Nanobody mutations against a DUF1657 domain-containing protein from Syntrophomonadaceae

The target is a DUF1657 domain-containing protein from Syntrophomonadaceae, and the binder is a nanobody. Residues are numbered sequentially along each chain shown, not by an antibody scheme.

Target sequence: MNSQTLLNNALAHLGELDELFSDLASRSEHQVQRSDYLGYQGQIKQMQERLSMDLDNIDDTETFTMSLDKW

Starting nanobody, the first parent sequence: QVQLVESGGGLVQAGGSLRLSCAASGSFIRILIMGWYRQAPGKQREVVATSASYYPPTYADSVKGRFTISRDNDKNTVDLQMNNLKPEDTADYYCRASVLLSNGYAERYWGQGTQVTVSS

Folding the sequences together gives this model.
Amino acid sequence: MNSQTLLNNALAHLGELDELFSDLASRSEHQVQRSDYLGYQGQIKQMQERLSMDLDNIDDTETFTMSLDKW
Amino acid sequence: QVQLVESGGGLVQAGGSLRLSCAASGSFIRILIMGWYRQAPGKQREVVATSASYYPPTYADSVKGRFTISRDNDKNTVDLQMNNLKPEDTADYYCRASVLLSNGYAERYWGQGTQVTVSS
């Protein structure tokens, strides 16, 4: 399994987890608990963006080799 | 599955301004990253600016302080405000987006490009 496939699999799992935390937040009766679940969703979305940048770095070696220190 | 359409290119005098816009349409969960690239004749395509929701925007050194990228997630658009344009900014400008698809995978898309010409 190559890095591109691993990154896309991780993205898919993060999407499933985001949906679960959305559901947990909607069912929570406690403000602090609900706030934590929404916070986890923010972290998930941030990770999805980071992994997308990593995917771009792998696929863009022809275009982006000059910026390897950022990817 | 996804189409990117650029607009706003044209001819402008040095010191002038242009605003480029790119709209994404199609079937997807969410746009992850959008950005602008450019390619001058005989040169490699280079990143101009990138916009992400959870990370600060990035700019090529040659455009910092003159160009501003902005994004509207409700309209799925990204704009590039280009001020104090110089002849060396002359290039084809391309929109790029990384998009989260319904299968959970991210795919990248390019627009067709819009020409910017800056005359002395």
């Amino acid at each position: 399994m190559n890095s591109q496939t691993l990154l896309n699999n991780a993205l898919a799992h993060l999407g499933e987890l985001d949906e679960l935390f959305s559901d947990l937040a909607s069912r929570s009766e406690h403000q602090v608990q609900r706030s934590d679940y929404l916070g986890y969703q923010g972290q998930i979305k941030q990770m999805q963006e980071r992994l997308s940048m990593d995917l771009d770095n792998i696929d863009d070696t022809e275009t982006f080799t000059m910026s390897l220190d950022k990817w | 599955q996804v189409q990117l359409v650029e607009s706003g290119g044209g001819l402008v005098q040095a010191g002038g301004s242009l605003r480029l816009s790119c709209a994404a349409s199609g079937s997807f969960i969410r746009i992850l990253i959008m950005g602008w690239y450019r390619q001058a004749p005989g040169k490699q395509r280079e990143v101009v600016a990138t916009s992400a929701s959870y990370y600060p925007p990035t700019y090529a050194d040659s455009v910092k302080g003159r160009f501003t990228i902005s994004r509207d997630n409700d309209k799925n658009t990204v704009d590039l405000q280009m001020n104090n344009l110089k002849p060396e900014d002359t290039a084809d400008y391309y929109c790029r987006a990384s998009v989260l698809l319904s299968n959970g995978y991210a795919e990248r898309y390019w627009g067709q490009g819009t020409q910017v010409t800056v005359s002395s």

Every structure here is computed, and every effect is read from an interface score given by a structure prediction model; nothing is measured.

1. S53 in CDR2 hydrogen-bonds to the target's E49 through both its backbone and its side chain. Y105 in CDR3 packs against the target's N8 and hydrogen-bonds to N9. What happens when a variant carries S53R and Y105H together, placing a long, charged side chain at 53 and a smaller ring at 105?

Result: The variant is expected to be a weaker binder, so the parent sequence stays as it is. The model does not settle on a binding pose, and no new contacts can be read for R53 or H105. Arginine is much bulkier than serine and may crowd a spot that suits a small residue, but with two mutations made at once the loss cannot be assigned to either.

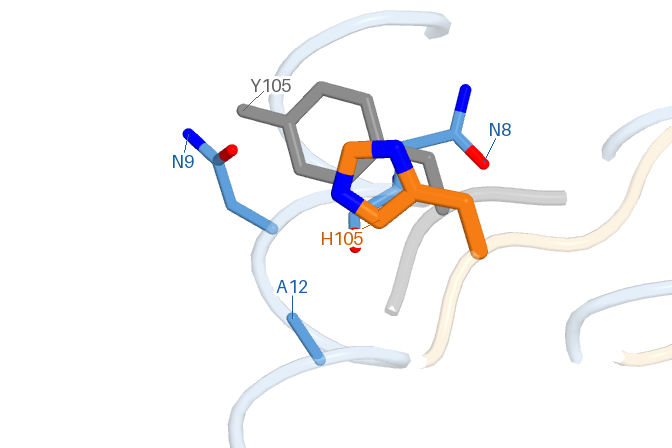
Close-up of Y105H near the target's N8, N9 and A12, with the old side chain in gray, the new one in orange and the target's residues in blue. Dashes in these pictures mark polar contacts in a single prediction; only those that persist from model to model count as bonds in the text.

2. Y54 in CDR2 lies across the target's K45, Q46 and E49, and its backbone hydrogen-bonds to E49. G104 in CDR3 makes a backbone-to-backbone hydrogen bond with the target's A12. How does the parent sequence respond to Y54T plus G104E, which trades a large aromatic ring for a small polar side chain and gives a bare glycine a negative charge?

Result: A far weaker binder is expected, and the parent sequence is again unchanged. Neither T54 nor E104 can be placed reliably against the target. Threonine is too small to cover the surface that tyrosine covers, which may be part of the reason; the share owed to G104E stays unknown.

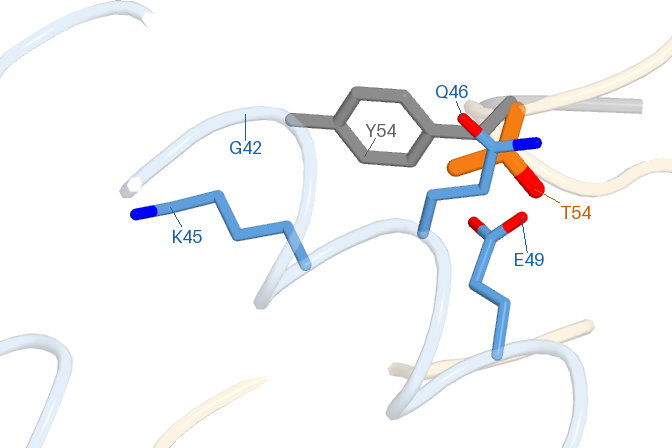
Close-up of Y54T, laid onto the pose of the earlier design, near the target's G42, K45, Q46 and E49.

3. R108, near the end of CDR3, packs against the target's D56 and forms a salt bridge with it. Does the R108Q mutation, which keeps a polar side chain but removes the positive charge, help or hurt?

Result: This variant is expected to be a stronger binder, and it becomes the new parent sequence, with Q108. The contacts do not explain the gain. Q108 only grazes the target's S52, L55 and D56, and the salt bridge is gone, so on paper the interface has lost something.

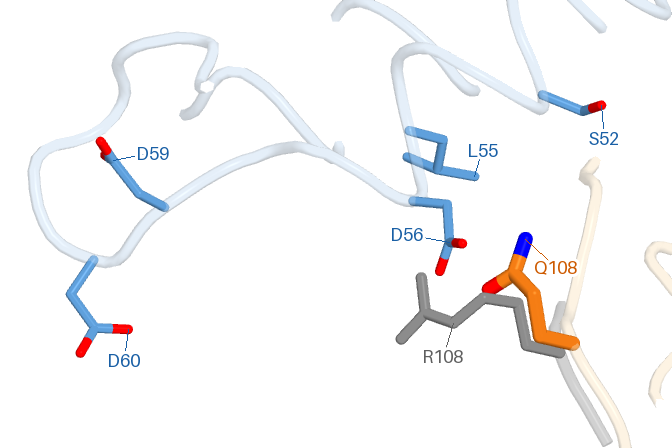
Close-up of R108Q near the target's S52, L55, D56, D59 and D60.

4. With Q108 in place, Y54 still packs on the target's K45, Q46 and E49 and still hydrogen-bonds to E49 through its backbone. Can glutamine, a flexible polar side chain, stand in for the ring in the single mutation Y54Q?

Result: By prediction it cannot: the variant is expected to be a far weaker binder, and the parent sequence keeps Y54. The model gives no dependable pose. Since glutamine has a backbone able to hydrogen-bond just as tyrosine's does, the loss probably reflects the missing aromatic side chain.

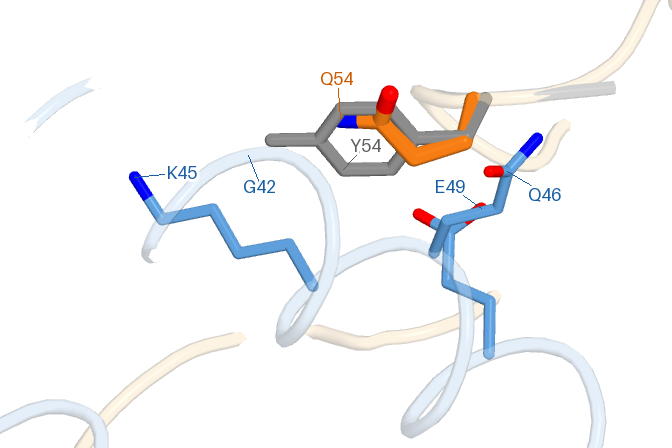
Close-up of Y54Q near the target's G42, K45, Q46 and E49.

5. T58, toward the end of CDR2, makes only slight contact with the target's D69, close to the target's C-terminal end. Would T58N, which offers an amide in place of a hydroxyl, change the predicted binding?

Result: The variant is expected to bind about as well as the parent sequence, which is therefore kept with T58. N58 does find a partner, its side chain hydrogen-bonding to the backbone of the target's W71. One extra hydrogen bond at the rim of an interface may be worth little, because water can satisfy the same groups.

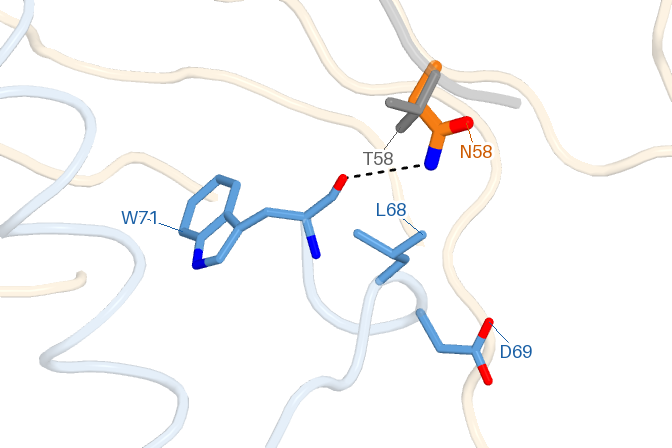
Close-up of T58N near the target's L68, D69 and W71.

6. In CDR1, R30 packs on the target's K45 and hydrogen-bonds to Q48, although its positive charge sits close to that of K45. Its neighbor L32 packs on the target's E49. What follows from R30D with L32N, which reverses the charge at 30 and makes position 32 polar?

Result: The variant is expected to be a far weaker binder, and the parent sequence does not change. No trustworthy pose emerges for D30 or N32. A negative charge near K45 might look attractive, yet aspartate is much shorter than arginine and may not replace its contacts. The pair leaves open which mutation does more harm.

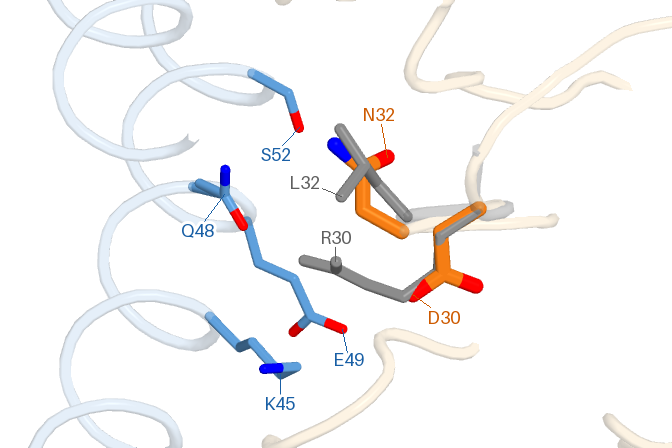
Close-up of L32N and R30D, laid onto the pose of the earlier design, near the target's K45, Q48, E49 and S52.

7. S53 holds the target's E49 through a backbone hydrogen bond, while Y105 packs on N8 and A12 and hydrogen-bonds to N9. How does a variant with S53N and Y105I compare, given a somewhat larger polar residue at 53 and a purely greasy one at 105?

Result: It is expected to be a far weaker binder, so both original residues remain in the parent sequence. The predicted pose is too uncertain to show where N53 and I105 go. Isoleucine has no side-chain group that can hydrogen-bond to N9, a plausible part of the loss, though S53N may contribute as well.

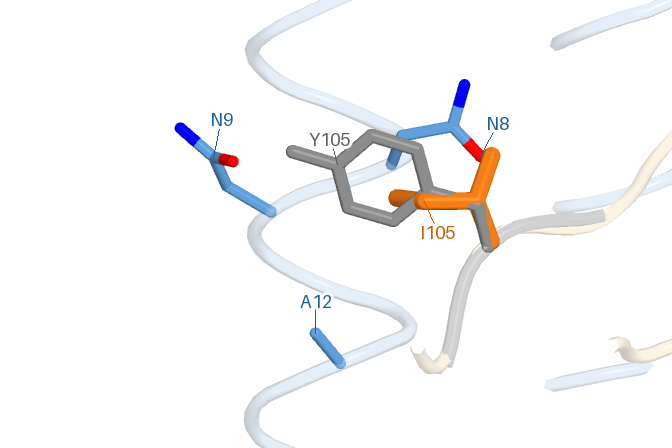
Close-up of Y105I, laid onto the pose of the earlier design, near the target's N8, N9 and A12.

8. Here R30, which packs on the target's K45 and hydrogen-bonds to Q48, becomes glutamine, and Y105, which touches N8, A12 and N9, becomes histidine. Do R30Q and Y105H, both of which keep some hydrogen-bonding ability, preserve the predicted binding?

Result: They do not; a far weaker binder is expected, and the parent sequence carries on with R30 and Y105. Again the model finds no pose it can stand behind. Both replacements are smaller than the residues they replace, so lost contact area is a reasonable guess, but the two effects cannot be separated.

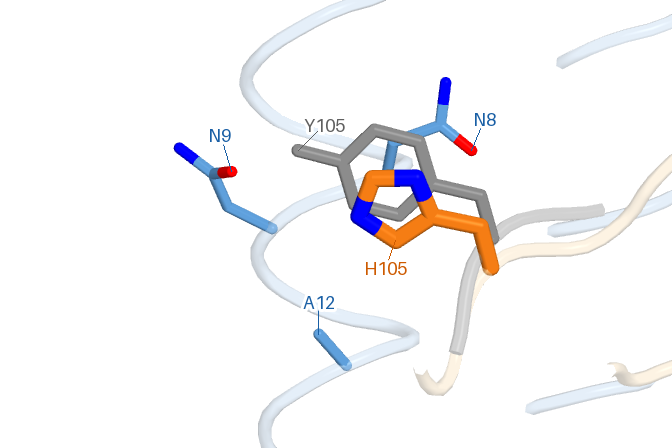
Close-up of Y105H near the target's N8, N9 and A12.

9. I33 in CDR1 packs on the target's M53 and W71, two large hydrophobic residues. What does I33T do, keeping a branched side chain but swapping part of its greasy surface for a hydroxyl?

Result: The variant is expected to be a stronger binder and becomes the new parent sequence, now with T33 and Q108. T33 still packs on M53 and W71 and also reaches E49. Nearby, the side chain of R30 now hydrogen-bonds to the backbone of the target's K45, and L32 shifts from E49 to Q48 and S52, while R96 no longer packs on W71. A small side chain with some polar character may suit this mixed surface better than isoleucine.

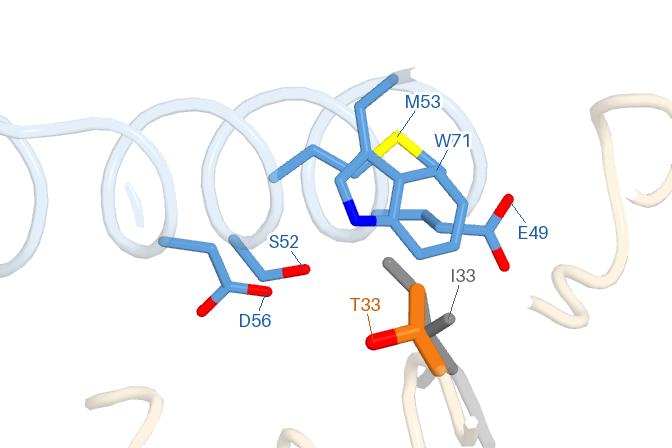
Close-up of I33T near the target's E49, S52, M53, D56 and W71.

10. Position 33 has changed, but Y54 still packs on the target's K45, Q46 and E49, with its backbone hydrogen-bonded to E49. Does Y54Q behave differently in this new parent sequence?

Result: The answer matches the earlier one: the variant is expected to be a far weaker binder, and Y54 stays. The pose is once more unreliable. The need for the tyrosine ring therefore does not seem to depend on which of the two residues occupies position 33.

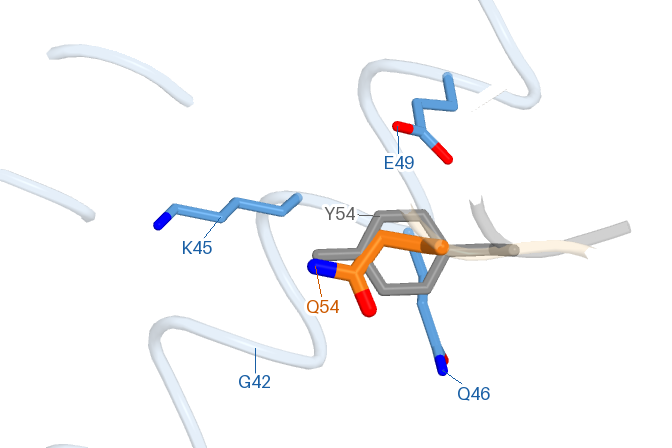
Close-up of Y54Q near the target's G42, K45, Q46 and E49.

11. Q108 in the present parent sequence hydrogen-bonds to the target's D56, and Y54 keeps the contacts just described. What if Y54Q is combined with Q108R, which returns a positive charge to the end of CDR3?

Result: The variant is expected to be a weaker binder than the parent sequence, which is kept, though the drop is smaller than for Y54Q alone. Q54 now has a readable pose, packing on Q46 and E49 with its backbone bond to E49 intact, but contact with K45 is lost. R108 packs on L55, D56 and D59 and forms a salt bridge with D59. T33 gains a hydrogen bond to D56, and Y37 in the framework packs on and hydrogen-bonds to D60; R30 loses its bond to the backbone of K45. The positive charge among acidic residues probably offsets part of the damage at 54.

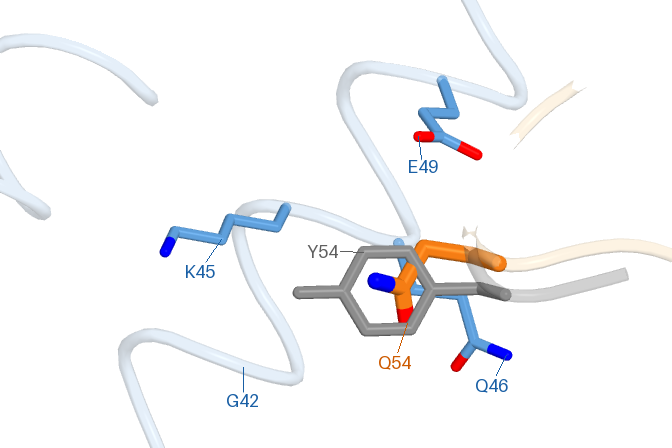
Close-up of Y54Q near the target's G42, K45, Q46 and E49.

12. Y59, at the end of CDR2, has no steady contact with the target. Is it then free to change, as Y59K would test by replacing an aromatic ring with a flexible, charged chain?

Result: Apparently not: this variant is expected to be a weaker binder, and the parent sequence retains Y59. K59 makes no steady contact either, and the only listed change is that Y55 now also packs on the target's E49. The contacts do not explain the loss.

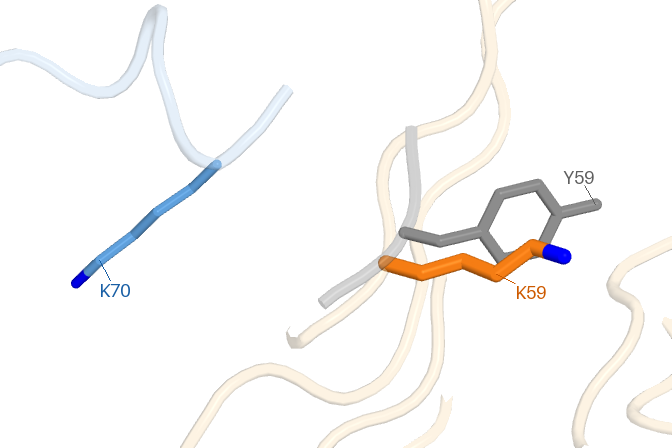
Close-up of Y59K near the target's K70.

13. T58 in this parent sequence barely meets the target's K70, and Q108 hydrogen-bonds to D56. What is the effect of making T58N and Q108R together?

Result: A stronger binder is expected, and the variant becomes the new parent sequence, with T33, N58 and R108. The side chain of N58 hydrogen-bonds to the backbone of K70. R108 packs on D56 and D59 and forms salt bridges with both. T33 gives up its packing on E49 and M53 for a hydrogen bond to D56, and Y37 takes hold of D60. The same changes at T33 and Y37 accompany Q108R in the variant with Q54, so they probably follow from the arginine. Charge attraction is a likely source of the gain, but the pair is not split here.

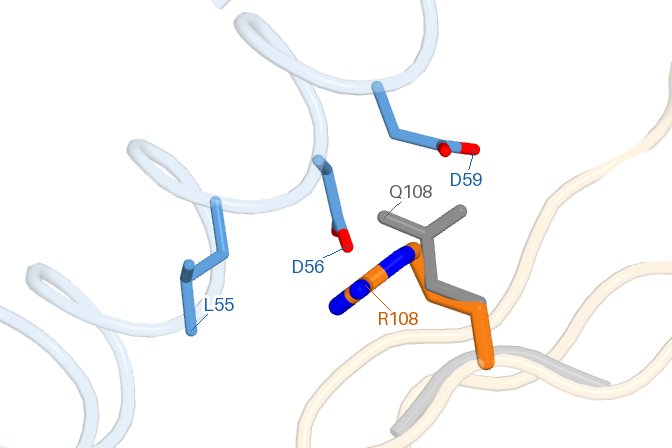
Close-up of Q108R near the target's L55, D56 and D59.

14. R96, at the start of CDR3, packs on the target's D56 and forms salt bridges with D56 and D60. Can a tyrosine, large but uncharged, take its place in R96Y?

Result: The variant is expected to be a weaker binder, and the parent sequence keeps R96. Y96 has no steady contact with the target. R108 picks up a salt bridge with D60, and T33 goes back to packing on E49 and M53, but T33's bond to D56, Y37's packing on F64 and N58's bond to K70 all disappear. Losing a positive charge that faces two acidic residues is the simplest explanation.

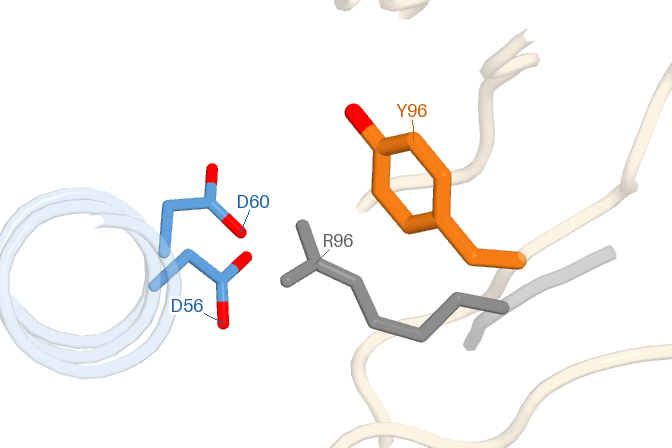
Close-up of R96Y near the target's D56 and D60.

15. Two arginines face the target's acidic patch: R96 bridges D56 and D60, and R108 bridges D56 and D59. What happens if both are replaced at once, by R96N and R108H?

Result: The variant is expected to be a far weaker binder, and both arginines stay in the parent sequence. The model offers no firm pose for N96 or H108. Asparagine is uncharged and histidine is mostly so at neutral pH, so much of the attraction to the aspartates is probably lost, although the two contributions remain entangled.

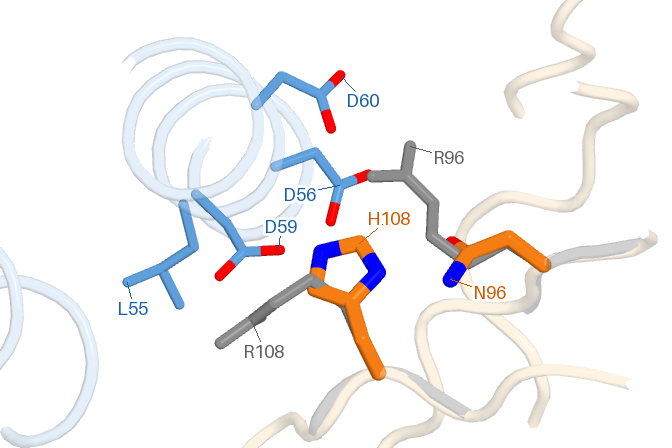
Close-up of R108H and R96N, laid onto the pose of the earlier design, near the target's L55, D56, D59 and D60.

16. R30 packs on the target's K45, and its side chain hydrogen-bonds to both the backbone of K45 and Q48. Is a positive charge all that matters here, so that R30K would serve equally well?

Result: The prediction says no: the variant is expected to be a weaker binder, and R30 is retained. K30 hardly touches K45, and both hydrogen bonds are gone. Farther away, R96 loses its packing on D56 and its salt bridge with D60, while R108 gains one with D60. Lysine carries the same charge but has fewer groups for hydrogen bonding, which fits the loss.

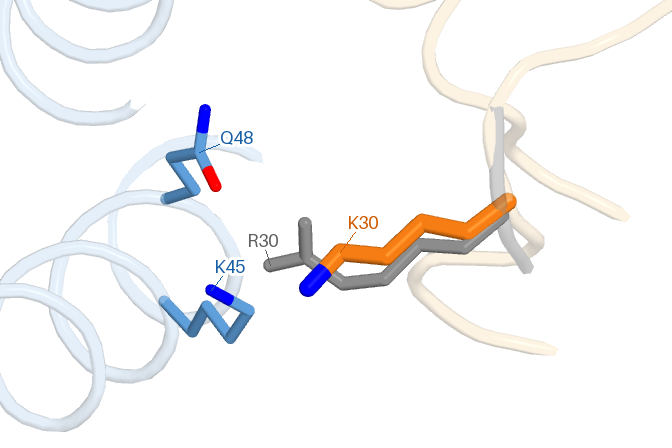
Close-up of R30K near the target's K45 and Q48.

17. N58 hydrogen-bonds through its side chain to the backbone of the target's K70. How much does that bond matter, if N58G removes the side chain entirely?

Result: Little, it seems: the variant is expected to be an equal binder, and the parent sequence keeps N58. G58 has no steady contact with the target, while S98 in CDR3 gains a hydrogen bond to S52. As with T58N earlier, a bond at this edge of the interface appears to add little by itself.

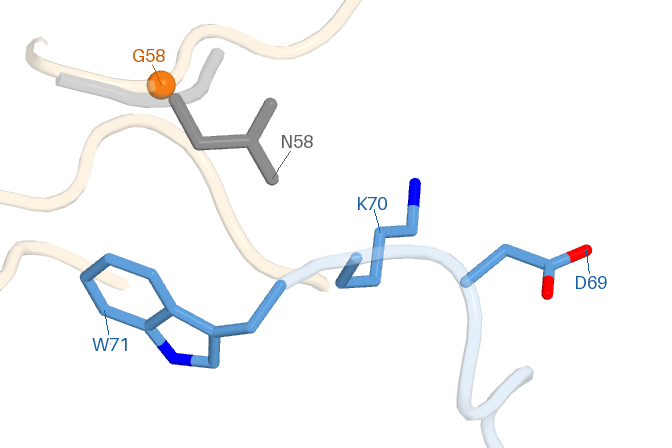
Close-up of N58G near the target's D69, K70 and W71.

18. R108 packs on the target's D56 and D59 and forms salt bridges with both. Does R108M, which keeps a long side chain without the charge, hold the position?

Result: The variant is expected to be a weaker binder, and the parent sequence is unchanged. M108 packs only on D59. Y37 lets go of D60, R45 in the framework no longer packs on F64, and T33 returns to packing on E49 and M53. A greasy side chain has nothing to pair with the charge of the aspartates, a likely reason for the loss.

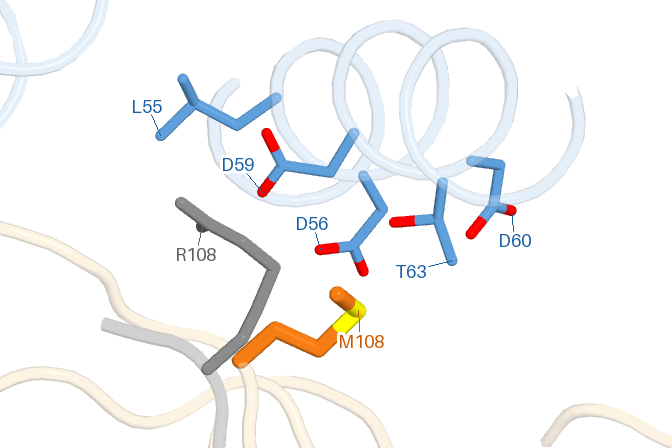
Close-up of R108M near the target's L55, D56, D59, D60 and T63.

The best design overall is the parent sequence left after the last variant: QVQLVESGGGLVQAGGSLRLSCAASGSFIRILTMGWYRQAPGKQREVVATSASYYPPNYADSVKGRFTISRDNDKNTVDLQMNNLKPEDTADYYCRASVLLSNGYAERYWGQGTQVTVSS

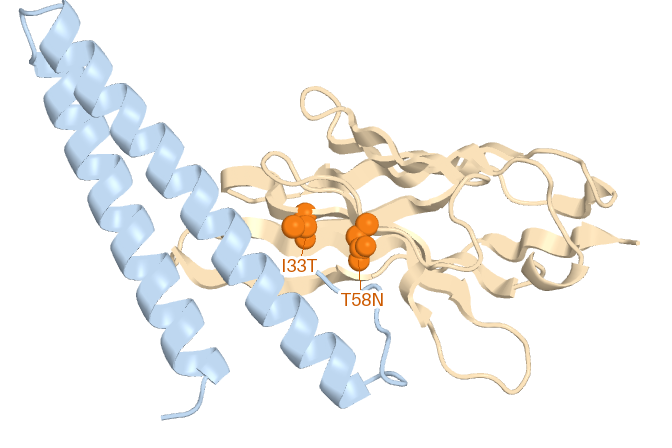
The whole final complex, with the target in pale blue, the binder in pale orange and the side chains that differ from the start shown as orange spheres.

This design is expected to be a far stronger binder than the starting nanobody, and its predicted interface is held with moderate confidence. It differs from the start at only two positions, I33T and T58N, because residue 108 went from arginine to glutamine and back. Since changes at 58 alone make little difference, I33T probably matters more, though the two were never compared directly from the start.

What does this target want from a binder? The predictions favor an aromatic residue at 54, where tyrosine covers the target's K45, Q46 and E49; glutamine there is unfavorable in every setting tried. They favor arginine at 30, since even lysine is predicted to be worse. At 33, a small side chain with a hydroxyl is preferred to isoleucine.

The target's D56, D59 and D60 form an acidic patch that calls for positive charge from CDR3. Arginine at 96 is favored over tyrosine. At 108 the lesson depends on context: glutamine is preferred in the starting design, but arginine is preferred to methionine once T33 and N58 are present.

Some positions need more caution. Y105 and S53 look worth keeping, but every variant that changes them carries a second mutation, and the same holds for L32 and G104. Position 58 tolerates threonine, asparagine or glycine, so it is a poor place to look for large gains. Y59 should not be assumed free simply because it lacks steady contact. Above all, the predictions advise against shrinking the ring at 54 or stripping positive charge from the side that faces the aspartates.